Student: The target is a ribosomal protein S18 acetylase RimI-like enzyme from Streptomycetaceae.

Target sequence: MEMRSRLEQANDNAAAFWLGQARVHGWEHIRSAGYTAVRCARDAADAHRVVITRPYGEAGELVAELTELFRTWGTVQLCLEDPYGGLDLARFGREASLQMAVMAREPEDASGLGISDRTAAGLTVDEVRDDEDLAAVERAVVEGFPVAARQPWVRGELLPPGLLTLPGYRAWLGRVDGRPAGGCMTYDDGETVGVYWVATLPEHRSQGIARAAVAEALAAHPGRVTTLVATLLGEPLYRRLGFTEQGVTRWWR

Starting nanobody, numbered sequentially: QVQLQESGGGLVQAGGSLRLSCAASGTILEFDMIGWYRQAPGKQREWVAGIFLNGIANYADFVKGRFTISRDNAKNTVFLQMNSLKPEDTAVYYCNRQDPVDDDGDNPWGKGTQVTVSS

Predicted starting complex, target first:
Amino acid sequence: MEMRSRLEQANDNAAAFWLGQARVHGWEHIRSAGYTAVRCARDAADAHRVVITRPYGEAGELVAELTELFRTWGTVQLCLEDPYGGLDLARFGREASLQMAVMAREPEDASGLGISDRTAAGLTVDEVRDDEDLAAVERAVVEGFPVAARQPWVRGELLPPGLLTLPGYRAWLGRVDGRPAGGCMTYDDGETVGVYWVATLPEHRSQGIARAAVAEALAAHPGRVTTLVATLLGEPLYRRLGFTEQGVTRWWR
Amino acid sequence: QVQLQESGGGLVQAGGSLRLSCAASGTILEFDMIGWYRQAPGKQREWVAGIFLNGIANYADFVKGRFTISRDNAKNTVFLQMNSLKPEDTAVYYCNRQDPVDDDGDNPWGKGTQVTVSS
């Protein structure tokens, strides 16, 4: 019996993360043996999500299945994560995005990792305990990843009240001199802890906010393997925090 | 790697205007912000304005209504139009690239472009 790779653990964590969000939002979803799909029901602002979680035998059969799903769901915006590189969705009008590193961190001491020469004086990071602080994290995500259809920020539309009551969801809020500056979320699926929604408000970039938020989240999960998918520009930060590449995933839109 | 080059600074009378340019070589990724920053002598560098690839712009409160950030994607260039300039706007102005999660500021700062506003 072979143990799951760090890549497969990361993919499983991401799939479960999106399923929990689907439940809070009331979105339709499918959990298959080899993928999870979530029908984000907001207009074109939110992409329908597919996370491929296992190697597939016949790529053409999976492509046909997914294409029929997209037709049935009326999928306009898509975010499909293919960590096995065999899917060809271009023939069906989809666009391949950049490859992104799937990363994991072994359980190591996180002490002191959240501080650098760039860390703002007056920076604090706290675990989110209420809906006001969750809204602040949401704002950082919405304004830090400024998809045009999500602007302006509408409180609760992305991260609704009650999200943190679901098992496994936690969030952290960074503040500079008491004002919200950025944050992140984690999801514990019982095996690994995934890191998601790492964002910094535009006016607070280059002040060490993302580093501090992630480091605090790591320290809050001692002894745990952590996983994430890194943007190309974010990857150096995660390497400095002890994450290493476990594979790459091709995103399709 | 993306390389950024500032230009367009100079000496101007109070109430005047200048237009700064930030020419980029290389690919700007989705959700990268090209930001303008400034540093006066003896003061900390401060953020002025930022613009994303999709054209969404953000401004510091102290320049709101006087400065406009824009971009020309065909020329891979970001502009800062500075109107109604005041002596307190005197500073070296820098542009820099950052994404939402790379906030260590590891990208080296360039030499910048000097803006001097005389009273």

Tutor: Every structure and outcome here is a computed prediction, with no experiment to confirm it.

Student: Leu29, in the binder's CDR1, rests against the target's Leu232 and Leu233. Would the predictions make me regret ordering Leu29Phe?

Tutor: Not really; predicted binding is about the same, so the starting design remains the incumbent, the best so far. The ring meets the target's Leu98 instead, apparently trading one hydrophobic contact for another.

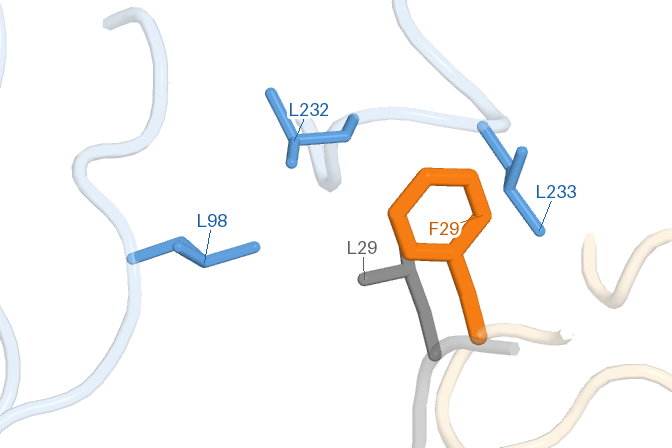
Leu29Phe beside the target's Leu98, Leu232 and Leu233, with the old side chain gray, the new one orange and target residues blue. These views use one predicted model apiece and draw its polar contacts as dashes; some don't hold up in repeat predictions, and the text doesn't count them.

Student: The binder's CDR3 residue Asp103 hydrogen-bonds to the target's Thr200 and the backbone of Ser206, Gln207, Ile209 and Ala210. Would Asp103Asn help or hurt?

Tutor: It is predicted to hurt badly. Asn103 loses that network and bonds only to the backbone of the target's Leu233. Backbone NH groups can cradle a carboxylate, so the missing charge probably matters despite the similar shape.

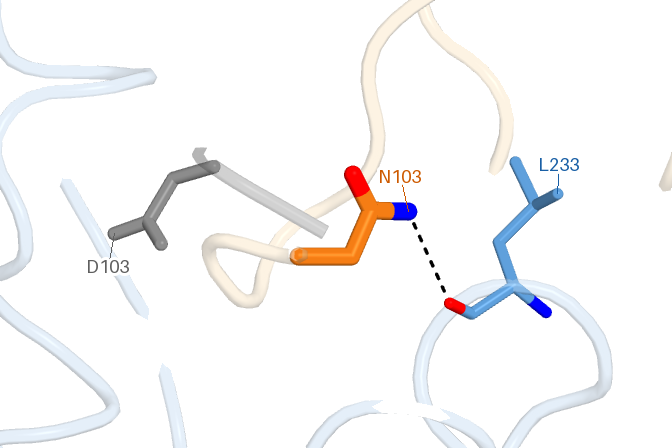
Asp103Asn near the target's Leu233, with the old binder laid onto the new pose.

Student: The binder's Phe31 touches the target's Phe145, Pro146 and Val147. Its Asp99 bonds to Thr231 and Gly234, and its Asp104 forms salt bridges with Arg211 and Arg240. Characterise Phe31Gln, Asp99Tyr and Asp104Ala together.

Tutor: Severely impaired predicted binding. The variant cannot be placed reliably, so its contacts are unknown. Lost aromatic packing, added bulk or lost charge could each contribute.

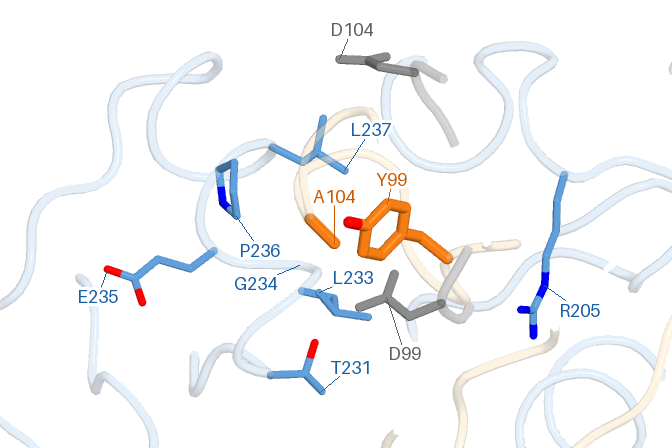
Asp104Ala and Asp99Tyr laid onto the earlier design's pose, near the target's Arg205, Thr231 and Leu233 through Leu237.

Student: Take the binder's Asp103 again, with its bonds to the target's Thr200 and nearby backbone. Does Asp103Met outperform the incumbent?

Tutor: No, it underperforms in the prediction. Methionine lies against the target's Leu233, Gly234 and Pro236, away from the polar loop. Both neutral replacements lose that network, which suggests the charge is what holds it.

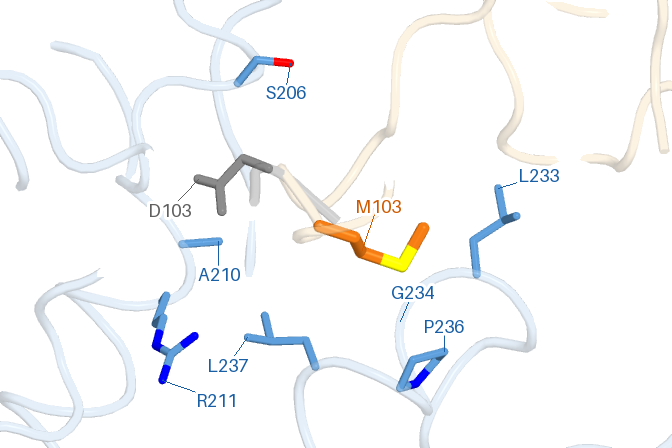
Asp103Met among the target's Ser206, Ala210, Arg211, Leu233, Gly234 and Pro236.

Student: The binder's Asn54 bonds to the backbone of the target's Pro146. Its Pro100 touches Gly144, Phe145 and Arg205 and bonds to Thr200, while its Val101 contacts Val198, Gly234 and Tyr238. Asn54Phe, Pro100Gly and Val101Phe: keep or toss?

Tutor: Toss; predicted binding falls sharply, and no trustworthy pose emerges. Glycine may loosen CDR3 and the rings may not fit, but no single change can be blamed.

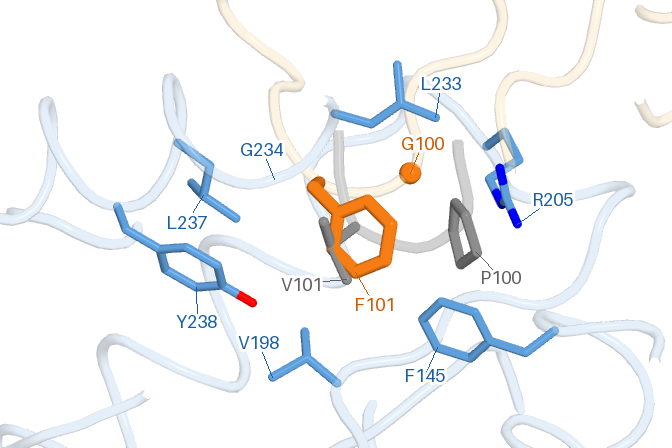
Val101Phe and Pro100Gly with the target's Phe145, Val198, Arg205, Gly234 and Tyr238.

Student: The binder's Gln98 hydrogen-bonds to the target's Ser206 and, through its backbone, to Arg205. Would I regret Gln98Ser?

Tutor: No, it improves predicted binding and becomes the incumbent. Ser98 still bonds to the target's Arg205, and its CDR3 neighbours gain contacts: Asp99 with Arg205, Pro100 with Ala199, and Asp103 with the Arg211 backbone. A smaller side chain may let the loop settle closer.

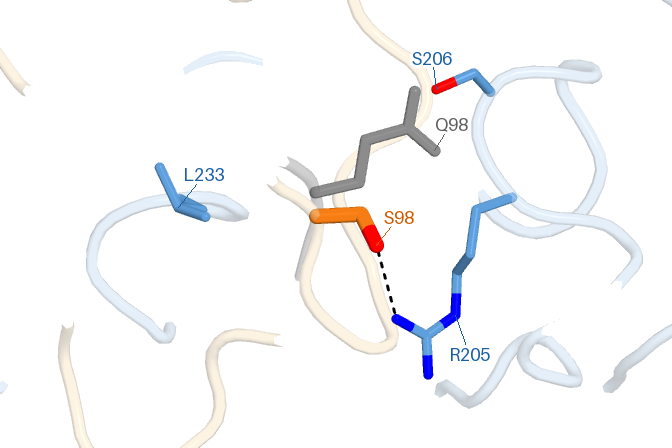
Gln98Ser beside the target's Arg205, Ser206 and Leu233.

Student: The binder's Pro100 now sits against the target's Gly144, Phe145 and Ala199, its backbone bonded to Thr200. Does Pro100Ile help or hurt?

Tutor: It hurts, by the prediction. Isoleucine keeps those contacts, but others slip, including the bond from the binder's Ser98 to the target's Arg205. Proline's rigidity may matter for shaping the loop.

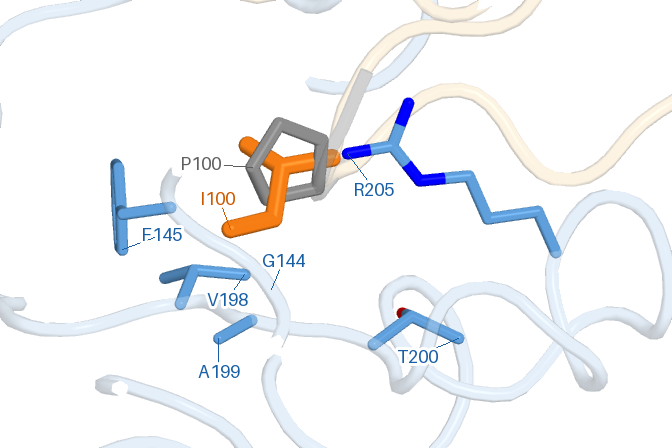
Pro100Ile with the target's Gly144, Phe145, Ala199, Thr200 and Arg205.

Student: The binder's Leu29 touches the target's Leu232, its Ile56 touches Pro146 and Ala148, and its Val101 touches Val198, Gly234 and Tyr238. How would you characterise Leu29Asn, Ile56Leu and Val101Ser together?

Tutor: Improved predicted binding, and all three carry forward. On the target, Asn29 meets Leu98, Leu56 additionally reaches Gln151, and Ser101 hydrogen-bonds to Thr231 while staying against Val198 and Tyr238. A small hydroxyl plausibly suits that partly polar pocket, but the credit cannot be divided.

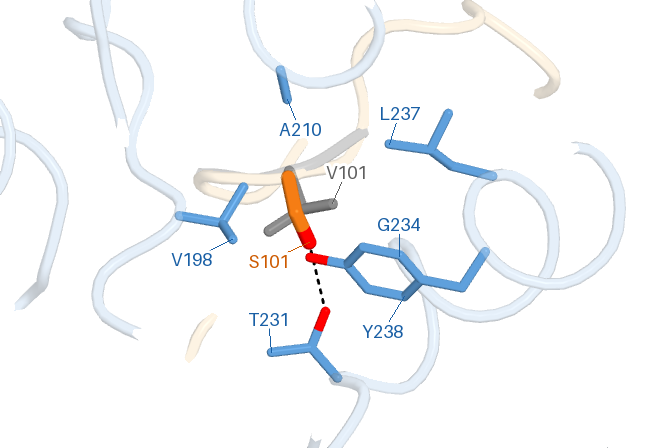
Val101Ser among the target's Val198, Thr231, Gly234 and Tyr238.

Student: The binder's Asp106 forms salt bridges with the target's Arg118 and Arg240. Does Asp106Gln beat the incumbent?

Tutor: No, they are predicted to perform alike, so Asp106 stays. Glutamine only grazes the two arginines. Those salt bridges may contribute little, as is common when water competes for charges.

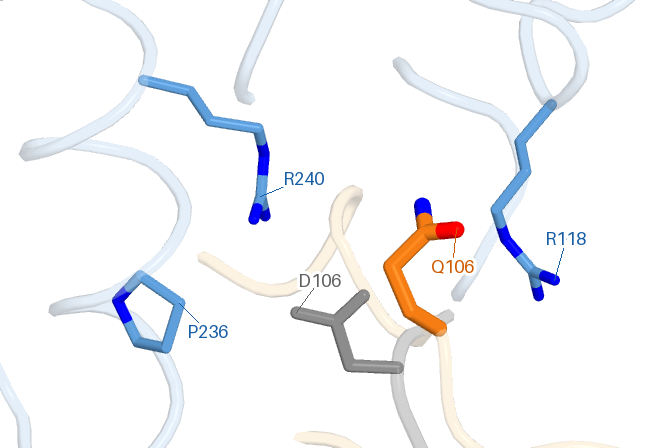
Asp106Gln near the target's Arg118, Pro236 and Arg240.

Student: The binder's Asp99 bonds to the target's Thr231 and Arg205 and leans on Leu233. Asp99Gly: keep or toss?

Tutor: Keep; predicted binding improves, making this the incumbent. Glycine itself makes little contact, but the binder's Phe31, Met33 and Phe52 all pick up contacts with the target's Arg205, while Ser98 loses a bond to it. Removing the side chain may let the loops close around that arginine.

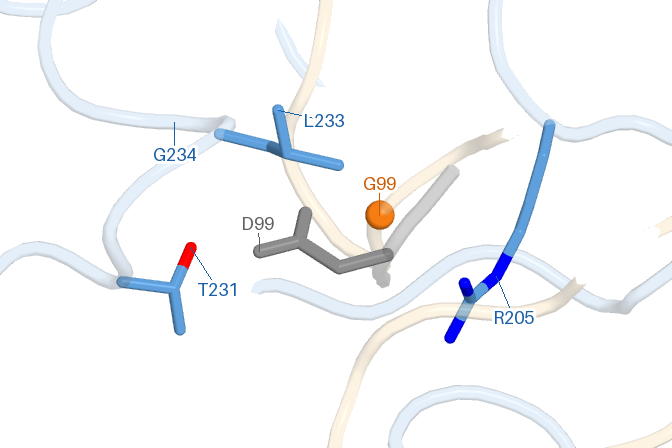
Asp99Gly with the target's Arg205, Thr231, Leu233 and Gly234.

Student: The binder's Asn29 touches the target's Leu98, its Phe52 covers Pro146, Pro202 and Arg205, and its Asp104 now rests on Gln207. Would I regret Asn29Tyr, Phe52Ile and Asp104Leu together?

Tutor: Probably; predicted binding gets worse, so none is kept. Tyr29 adds the target's Leu232, but Ile52 retains only Pro146 and Leu104 merely brushes Arg118. The binder's Glu30 and Phe31 also come away from the target's Leu98. Any of these shifts could contribute.

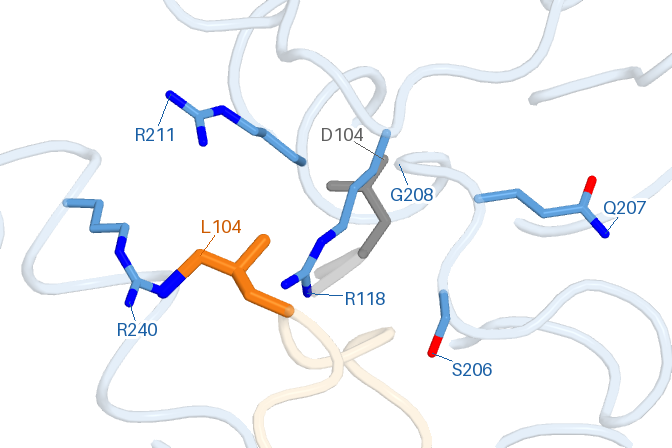
Asp104Leu near the target's Arg118, Ser206, Gln207, Arg211 and Arg240.

Student: Asn58, in the binder's CDR2, lies against the target's Pro202. Is Asn58Thr a help or a hindrance?

Tutor: Neither, really, in the prediction, and the incumbent stands. Threonine touches the same proline, so this contact seems not to need the amide.

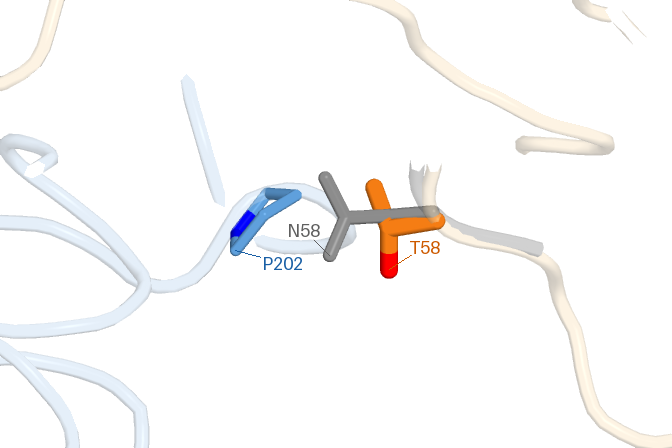
Asn58Thr beside the target's Pro202.

Student: The binder's Arg97 leans on the target's Leu233. Characterise the outcome of Arg97Met.

Tutor: Essentially unchanged predicted binding, so Arg97 stays. Methionine keeps the contact, suggesting that the leucine needs only a nonpolar stretch of side chain, whatever the charge.

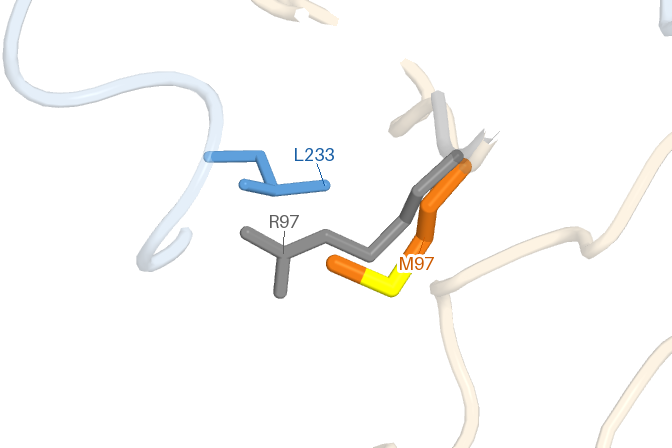
Arg97Met beside the target's Leu233.

Student: The binder's Phe52 spans the target's Pro146, Pro202 and Arg205. Does Phe52Leu outperform the incumbent?

Tutor: No, it is predicted to underperform. Like isoleucine earlier, leucine reaches only the target's Pro146, and the binder's Leu56 loses its own contact with that proline. A broad, flat ring seems better at bridging two prolines and an arginine.

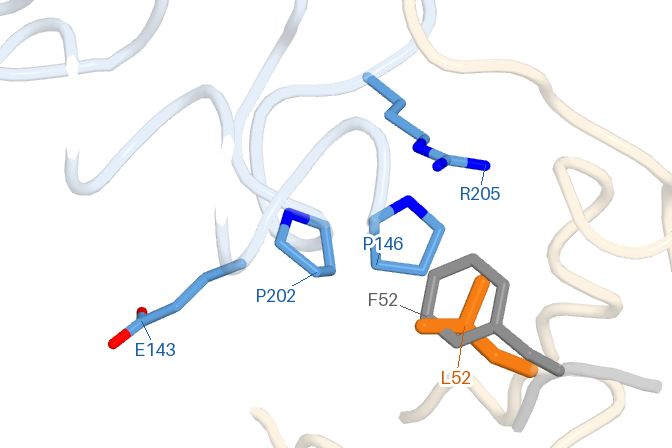
Phe52Leu with the target's Glu143, Pro146, Pro202 and Arg205.

Student: Which design comes out best overall?

Tutor: The one carrying Leu29Asn, Ile56Leu, Gln98Ser, Asp99Gly and Val101Ser. It is predicted to bind far better than the starting nanobody, with a confidently modelled interface.

Final sequence: QVQLQESGGGLVQAGGSLRLSCAASGTINEFDMIGWYRQAPGKQREWVAGIFLNGLANYADFVKGRFTISRDNAKNTVFLQMNSLKPEDTAVYYCNRSGPSDDDGDNPWGKGTQVTVSS

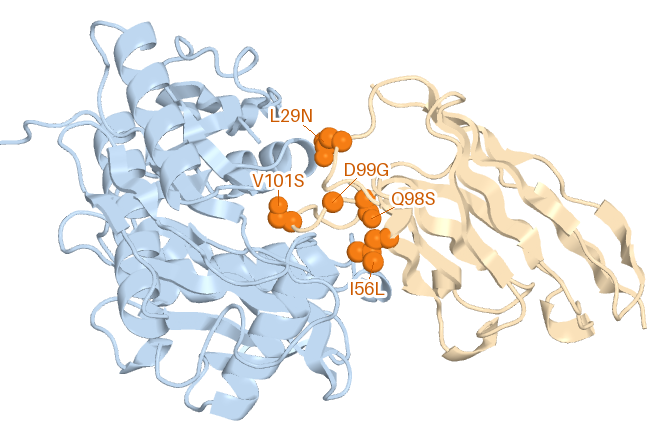
The whole final complex, with the target pale blue, the binder pale orange and side chains that differ from the start as orange spheres.

Student: So what does this target want from a binder?

Tutor: The predictions favor a CDR3 with small residues at 98 and 99, proline at 100 bonding through its backbone to the target's Thr200, and aspartate at 103. That aspartate is tested only in its early backbone cradle; in the final model it pairs with the target's Arg211 and Arg240, while the binder's Asp102 bonds to Ser206. Serine at binder position 101 reaches the target's Thr231 and Tyr238, though its benefit is never isolated.

Outside CDR3, they favor an aromatic ring at 52, which joins the binder's Phe31 and Met33 around the target's Arg205. Binder positions 29, 58, 97 and 106 tolerate the single changes tried. Avoid neutralising Asp103 or replacing Pro100 or Phe52 with a branched aliphatic residue, and be wary of bulk at 99 and 101, although that evidence comes only from combined changes.